# Designing a minibinder for an Alienimonas DUF2383 protein

The target is a DUF2383 domain-containing protein from Alienimonas.

Target sequence: MSYKTVRELFEHVGRWQKRVEEFCEDVADRSANDRTSAMMNYFAGHERELGRILNEYPKTERAGVLDTWIQHTSEDDVRTFFQKADLDPDQPLDEATATVVEFDDRLRDMYRTLSESSQVPPRVQAVFQNLLEAQEWQTLRNSWSASDSEQYSEGVA

Starting binder: KRRRRSDAEERRAALERAADLFEQLRTLRRRFRGDNSPAARRELKRATEPLFDALREIFKAFRRLRR

Co-folded model of the target and the binder:
């Protein structure tokens, strides 16, 4: 059985979230429909915000968390998804959406498993619990605000 | 049951409903334009909370349809 650090896991997740963000932006850019484009830009903002949250841990002096060892297999469901995923931005919107939702589901399941694992120290479990909660709802609300950016500028015209 | 056809139709309906909810969110944001008071911000948050809850349920149902 082999191990990896939380830091290594976060590097992989960050790269995966960036790829999905770019995929959503590409789908949005190719759409002639404003509603569809707005929806995919919302999903891009969602992934961007989750990546931002993940990147805050190195800045918050929680280095002990990042150096913690976890089982190498912890990311297998997400990694397998990316080995098989079709990130072709020309695919139908319902398939593109299903791909993004599946990615988020697998991340959430990974975070839940790690937050509940007795082999993970309580302080590290708490980090994964925070990431799980971000994955569920607050990030959706934040991503909508960041993605949509209509709060201030467009209402005057 | 025609699982394949039914699933695709349900996914499209879910996407249309989600897009509709995003338009409602934009309309609410527009109605509170120019009112940056704490009371307005609280009221906007309260009015949008059910829309975000509905989006959550749509995407939960969408995940179920992929299974």
């Amino acid at each position: 059985m082999s191990y990896k650090t939380v830091r290594e896991l976060f590097e992989h997740v960050g790269r995966w979230q960036k790829r999905v963000e770019e995929f959503c932006e590409d789908v949005a850019d190719r759409s002639a429909n404003d509603r569809t484009s707005a929806m995919m830009n919302y999903f891009a903002g969602h992934e961007r915000e989750l990546g931002r949250i993940l990147n805050e841990y190195p800045k918050t002096e929680r280095a002990g968390v990042l150096d913690t060892w976890i089982q190498h297999t912890s990311e297998d469901d997400v990694r397998t998804f990316f080995q098989k995923a079709d990130l072709d931005p020309d695919q139908p919107l319902d398939e593109a959406t299903a791909t993004v939702v599946e990615f988020d589901d697998r991340l959430r399941d990974m975070y839940r498993t790690l937050s509940e694992s007795s082999q993970v120290p309580p302080r590290v479990q708490a980090v994964f619990q925070n990431l799980l909660e971000a994955q569920e709802w607050q990030t959706l609300r934040n991503s909508w605000s960041a993605s949509d950016s209509e709060q201030y500028s467009e209402g005057v015209a | 049951k025609r699982r394949r056809r039914s699933d695709a139709e349900e996914r499209r309906a879910a996407l249309e409903r989600a897009a509709d909810l995003f338009e409602q969110l934009r309309t609410l944001r527009r109605r509170f334009r120019g009112d940056n008071s704490p009371a307005a911000r609280r009221e906007l948050k309260r009015a949008t909370e059910p829309l975000f809850d509905a989006l959550r349920e749509i995407f939960k149902a969408f995940r179920r349809l992929r299974r």

All structures and outcomes here are computed predictions, with nothing measured in an experiment.

## Round 1: R11->H

R11, on the binder's first helix, forms a salt bridge with the target's D94. What does R11->H do?

The variant ranks lower than the starting design, which remains the incumbent. It yields no reliable model of the complex, but histidine is shorter than arginine and mostly uncharged, so it is probably a poorer partner for the aspartate.

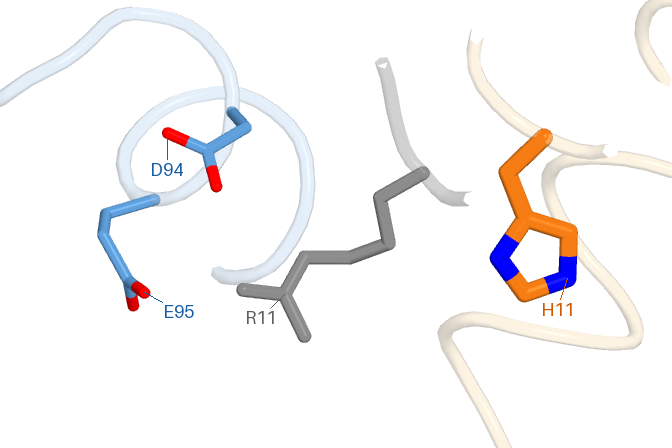
R11->H overlaid on the earlier pose near target D94 and E95, with the old side chain gray, the new one orange and target residues blue. Each close-up shows one of several predicted models, with close polar atoms joined by dashes; some don't hold up in repeat predictions, and the text doesn't count them.

## Round 2: F52->L

On the binder's second helix, F52 rests against target R141 and W144. How does F52->L fare?

The calculation disfavors it and cannot place the binder with confidence. Leucine is hydrophobic too, but it may fit less well than a flat ring against arginine and tryptophan.

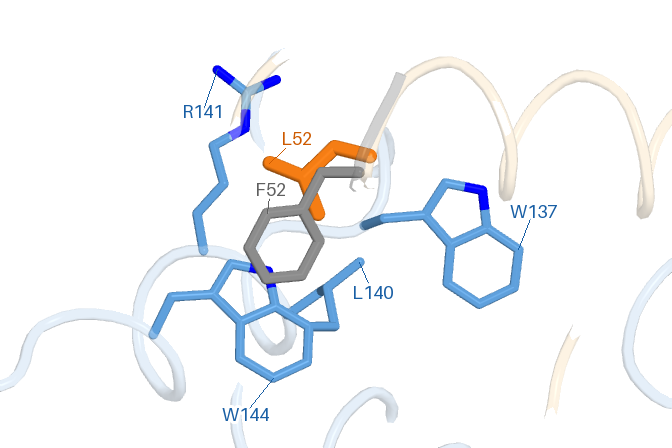
F52->L beside target W137, L140, R141 and W144.

## Round 3: F52->I

What if the same ring, lying against target R141 and W144, is replaced through F52->I?

This scores below the incumbent, again without a dependable pose. Hydrophobicity alone does not seem to satisfy this position.

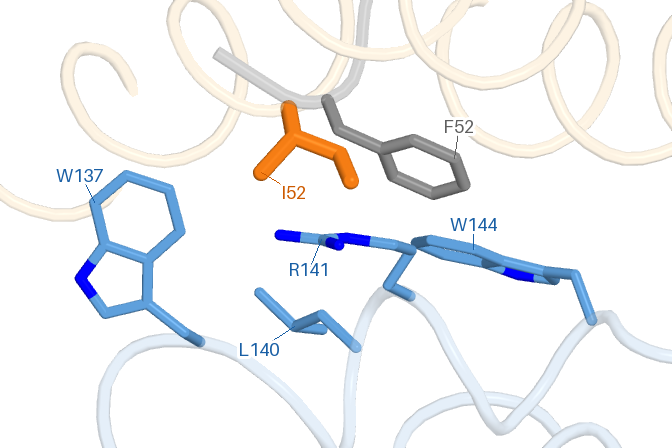
F52->I beside target W137, L140, R141 and W144.

## Round 4: A18->G

A18, on the binder's first helix, only grazes target M39. Does removing its methyl group with A18->G matter?

It does: the design ranks lower, and its placement is uncertain. Since the contact is so light, the cost may come from glycine's tendency to loosen a helix.

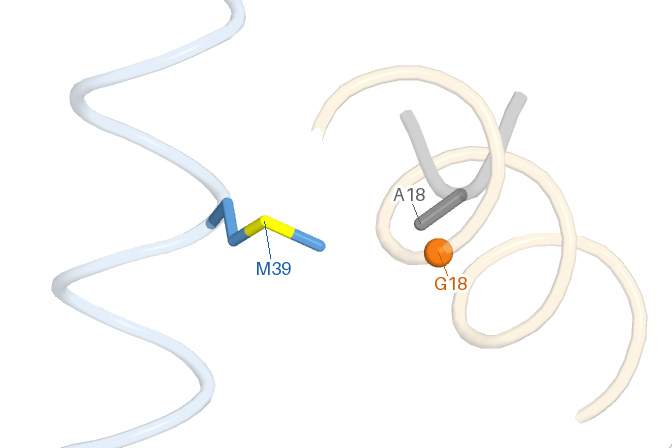
A18->G next to target M39.

## Round 5: E23->V

Further along that helix, E23 brushes target R35. What follows when E23->V trades an acid for a small hydrophobic group?

The variant ranks far higher and becomes the incumbent. V23 settles against R35, and the pose shifts. Binder F22 gains target F43, binder F52 gains target Y42, and binder R26 pairs with target D34, while binder R29 and R66 lose salt bridges. Valine may suit the nonpolar stem of the arginine, though the benefit could lie in the wider repositioning.

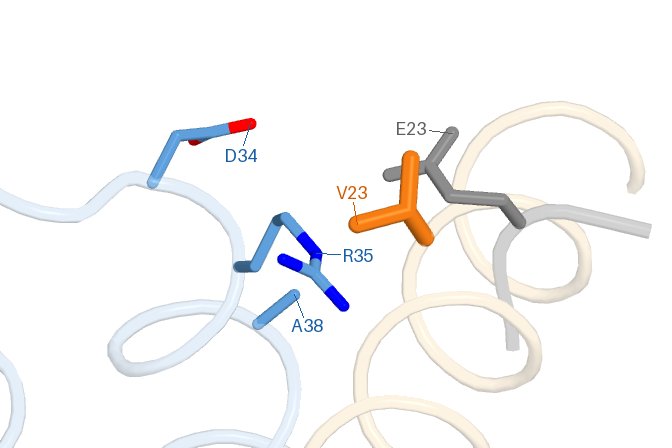
E23->V with target D34, R35 and A38.

## Round 6: L55->V

L55, on the binder's second helix, makes glancing contact with target W137. Where does L55->V land?

It falls below the incumbent. Valine just reaches target L140, and binder F22 and F52 lose their new contacts with target F43 and Y42. Leucine may therefore help position the neighboring rings.

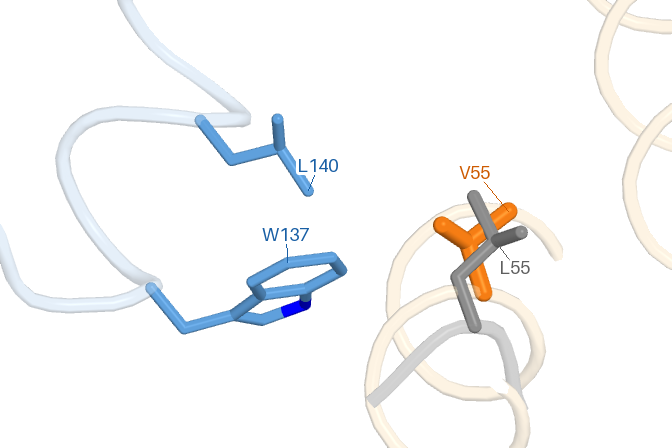
L55->V near target W137 and L140.

## Round 7: F52->Q

Binder F52 now touches target Y42, L140, R141 and W144. How does the polar change F52->Q compare?

It ranks about level, and the incumbent keeps F52. Glutamine only skims Y42, and the pose moves: binder L25 switches from target W144 to Y42, binder R12 pairs with target D94, and binder E49 loses its bridge to target R141. The new contacts may offset the losses. A ring is evidently not essential in this design, and because leucine and isoleucine were tried before V23 arrived, they are not directly comparable.

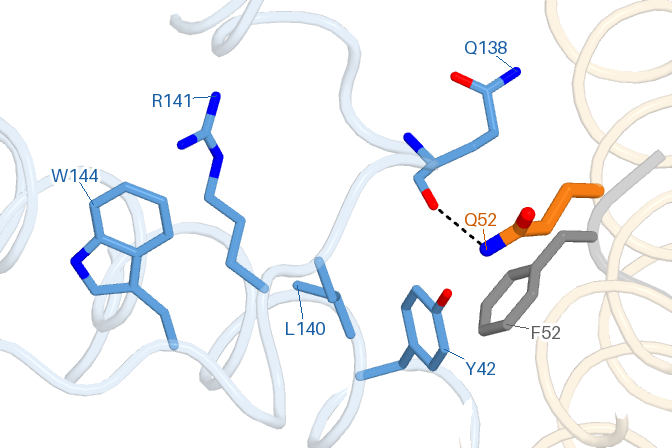
F52->Q among target Y42, L140, R141 and W144.

## Round 8: T48->G

T48, on the binder's second helix, lies against target W144. What happens when T48->G removes its side chain?

The calculation favors the change, and G48 joins V23 in the incumbent. Glycine hardly meets W144, but binder L28 now reaches that ring. Binder R41 and F52 gain target A146 and W137 respectively, although binder R11 loses its salt bridge. Removing threonine plausibly makes room for other side chains to close around the tryptophan.

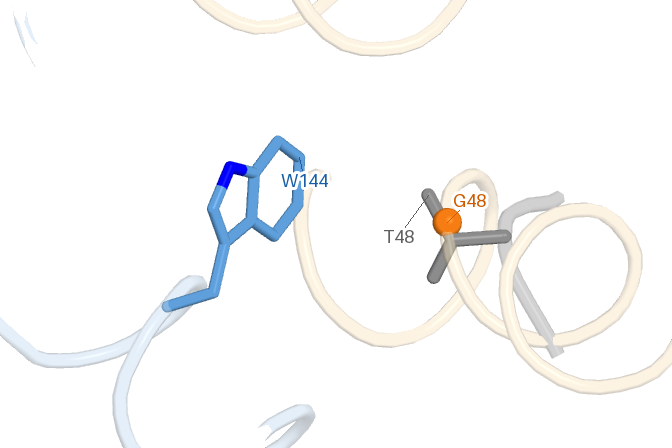
T48->G beside target W144.

## Round 9: F22->N

From the binder's first helix, F22 nestles among target A38, M39, Y42 and F43. What is the effect of F22->N?

The design scores far below the incumbent, and no trustworthy pose emerges. A small polar amide probably cannot cover this hydrophobic patch.

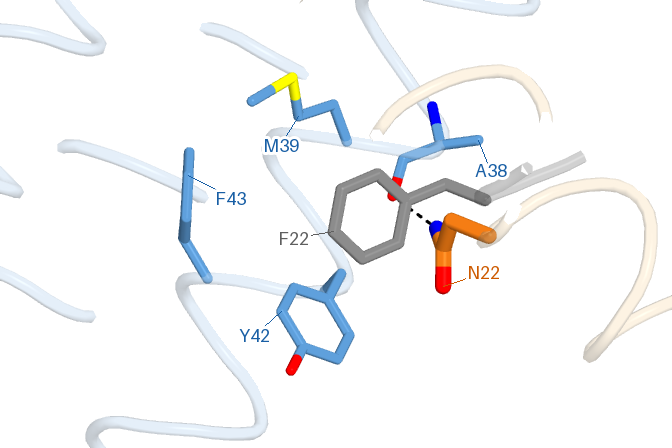
F22->N with target A38, M39, Y42 and F43.

## Round 10: L28->P

Binder L28, in the first helix, leans on target W144. How is L28->P received?

It is strongly disfavored, leaving the complex unresolved. Proline lacks the backbone hydrogen bond donor that a helix relies on, so it likely distorts the helix as well as removing leucine's contact.

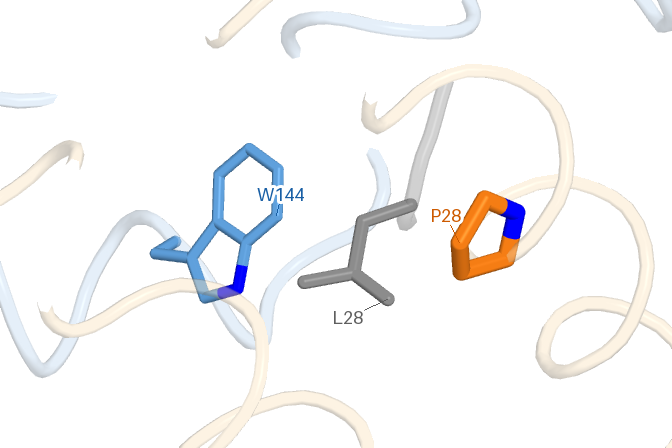
L28->P next to target W144.

## Round 11: F62->I

Late in the binder's second helix, F62 covers target T97, A98 and V101. What comes of F62->I?

The variant ranks far lower. Isoleucine makes no lasting contact with the target, and binder L15 loses target L93. The shorter, branched side chain seems unable to span the gap that the ring fills.

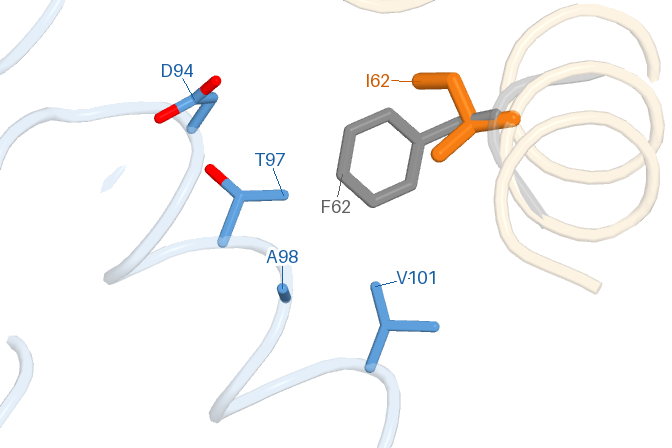
F62->I near target D94, T97, A98 and V101.

## Round 12: F22->H

F22->H offers a different ring where the binder's phenylalanine meets target A38, M39, Y42 and F43. How does it rank?

It scores far below the incumbent. Histidine retains M39 and Y42 but misses A38 and F43, and binder F52, L55 and R56 all lose target W137. As with asparagine, the side chain is probably too small and polar for the patch.

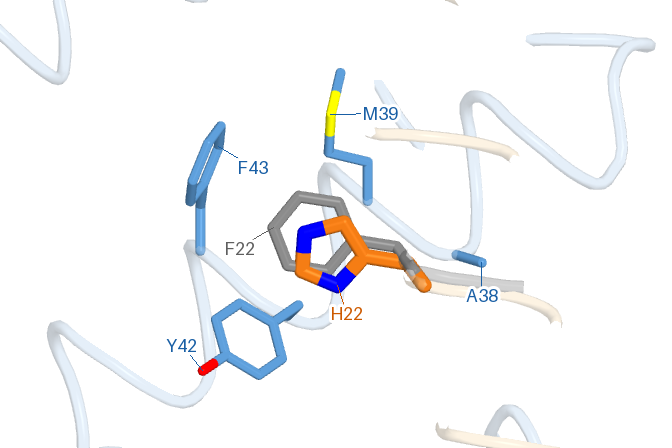
F22->H with target A38, M39, Y42 and F43.

## Round 13: F59->Y

F59, on the binder's second helix, sits among target F43, V101 and W137. What does the added hydroxyl of F59->Y bring?

The calculation heavily disfavors it. Tyrosine keeps those neighbors and hydrogen bonds to target D104, but the binder shifts, separating its F22, L28 and R41 from target F43, W144 and A146 respectively. Accommodating the hydroxyl appears to cost more packing than the new bond repays.

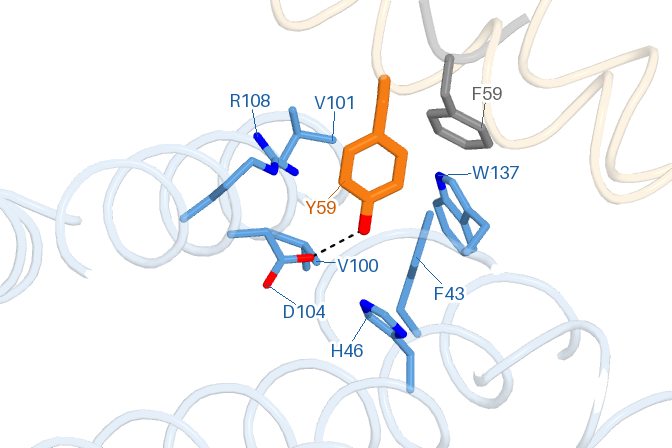
F59->Y among target F43, V101, D104 and W137.

## Round 14: F59->L

And if F59->L places a leucine against target F43, V101 and W137?

This design ranks far lower than the incumbent. Leucine misses V101, binder F52 loses target Y42, and binder L55 and R56 lose W137. Taken with tyrosine, the result suggests a site closely matched to phenylalanine's size.

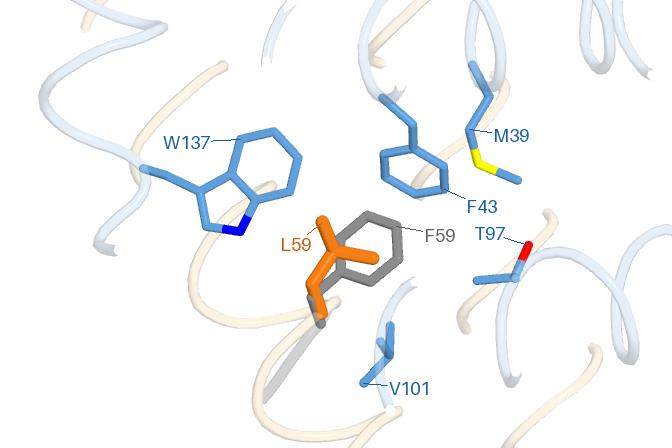
F59->L among target F43, V101 and W137.

## Round 15: R67->Q

At the binder's C-terminus, R67 touches target E95 and forms a salt bridge with it. Does neutralizing it with R67->Q make a difference?

The ranking hardly moves, so the incumbent stays. Glutamine has no persistent target contact, while binder R11 regains its bridge to target D94. An ion pair on a flexible end is probably easy to replace.

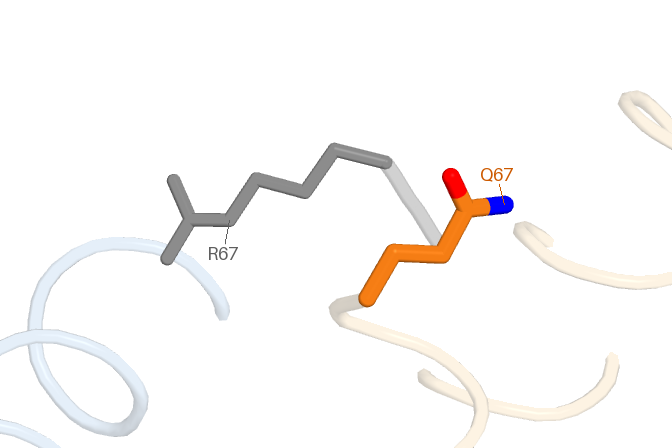
R67->Q with the old binder overlaid on the new pose, and no target residue near enough to draw.

## Round 16: R12->I

R12, on the binder's first helix, has no consistent partner on the target. What does R12->I do there?

It scores below the incumbent. Isoleucine reaches target D94 and binder R11 pairs with that aspartate, but binder R67 loses its salt bridge and binder R56 approaches the like-charged target R141. Repulsion may contribute, though the contacts give no clear explanation.

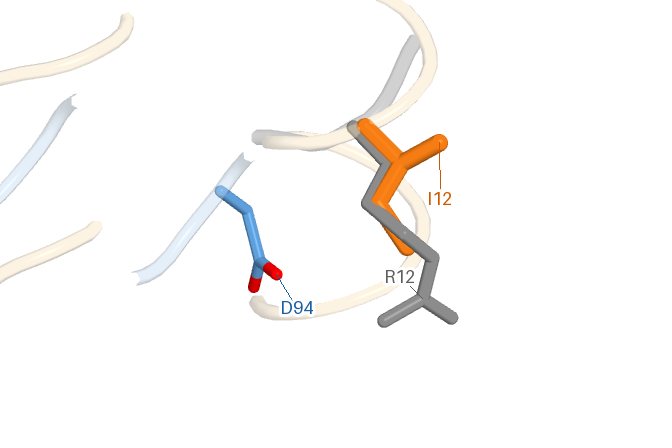
R12->I next to target D94.

## Round 17: F22->E

How does the design respond when F22->E replaces the binder's ring against target A38, M39, Y42 and F43 with an acid?

It drops far below the incumbent and has no credible pose. Burying a charge among nonpolar groups is costly, which fits the apparent dislike of polar side chains here.

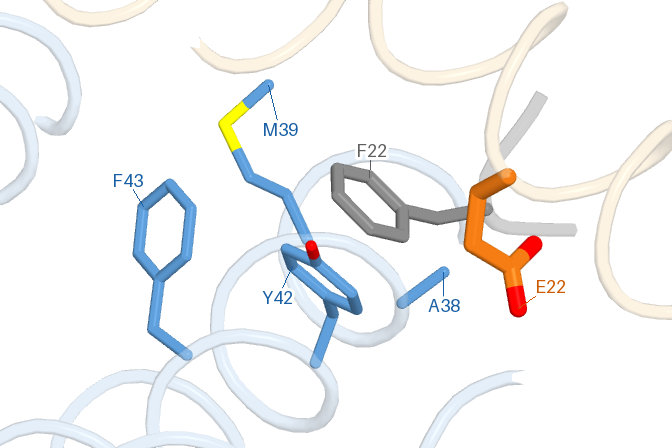
F22->E with target A38, M39, Y42 and F43.

## Round 18: L25->Y

Binder L25, on the first helix, contacts target W144. What results from making it aromatic with L25->Y?

The change is sharply disfavored, and the binder cannot be reliably positioned. Tyrosine may be too bulky for the space beside the tryptophan.

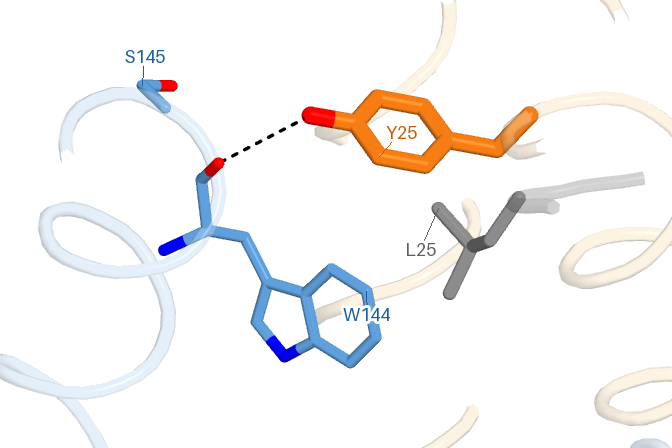
L25->Y beside target W144 and S145.

## Round 19: F62->Y

Binder F62 lies across target T97, A98 and V101. How does F62->Y compare?

It ranks higher and becomes the incumbent. Tyrosine stays against T97 and hydrogen bonds to the side chain of target D94 and the backbone of D94 and A98. Binder R11 and R66 also form salt bridges with D94, while binder F59 loses target W137 and binder R67 loses its bridge. The ring likely preserves the reach that isoleucine lacks, with a hydroxyl suited to this polar edge.

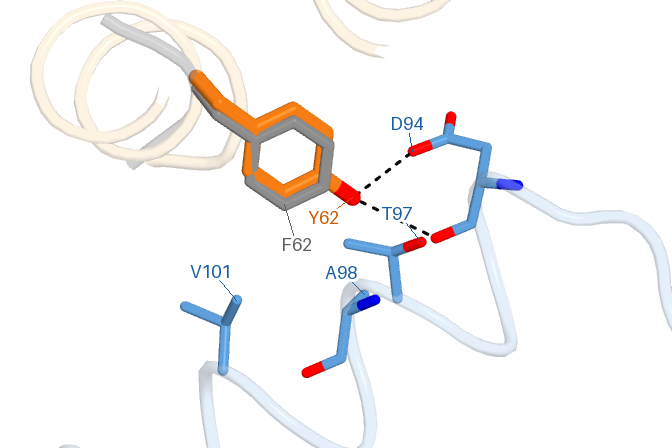
F62->Y near target D94, T97, A98 and V101.

## What the target wants

The best design carries E23->V, T48->G and F62->Y. It ranks far higher than the start, and its interface is confidently predicted.

Final binder: KRRRRSDAEERRAALERAADLFVQLRTLRRRFRGDNSPAARRELKRAGEPLFDALREIFKAYRRLRR

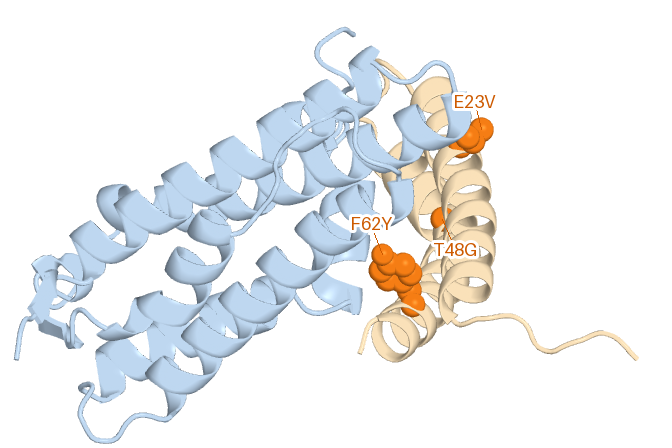
The final complex, with the target pale blue, the binder pale orange and side chains that differ from the start as orange spheres.

The predictions favor a hydrophobic center built on binder F22 and F59, which together cover target M39, Y42, F43 and V101. Phenylalanine far outranks every alternative tried at both positions. Beside this center, they favor valine at binder position 23, against target R35, and an aromatic ring at binder position 62, preferably tyrosine.

Around target W144, the preferred arrangement is binder L25 and L28 with glycine at position 48. Binder F52 also packs here, although glutamine ties with it in a shifted pose. Salt bridges line the edges, including binder R11 with target D94, binder R26 with target D34, and binder E49 and D53 with target R141. Binder R67 looks dispensable.

The calculations argue against polar residues at binder position 22, a larger or smaller side chain at 59, added bulk at 25, proline at 28, and leucine or isoleucine at 52. They also favor keeping binder R11, R12, A18 and L55 over the replacements tried, even where the original residue makes little contact.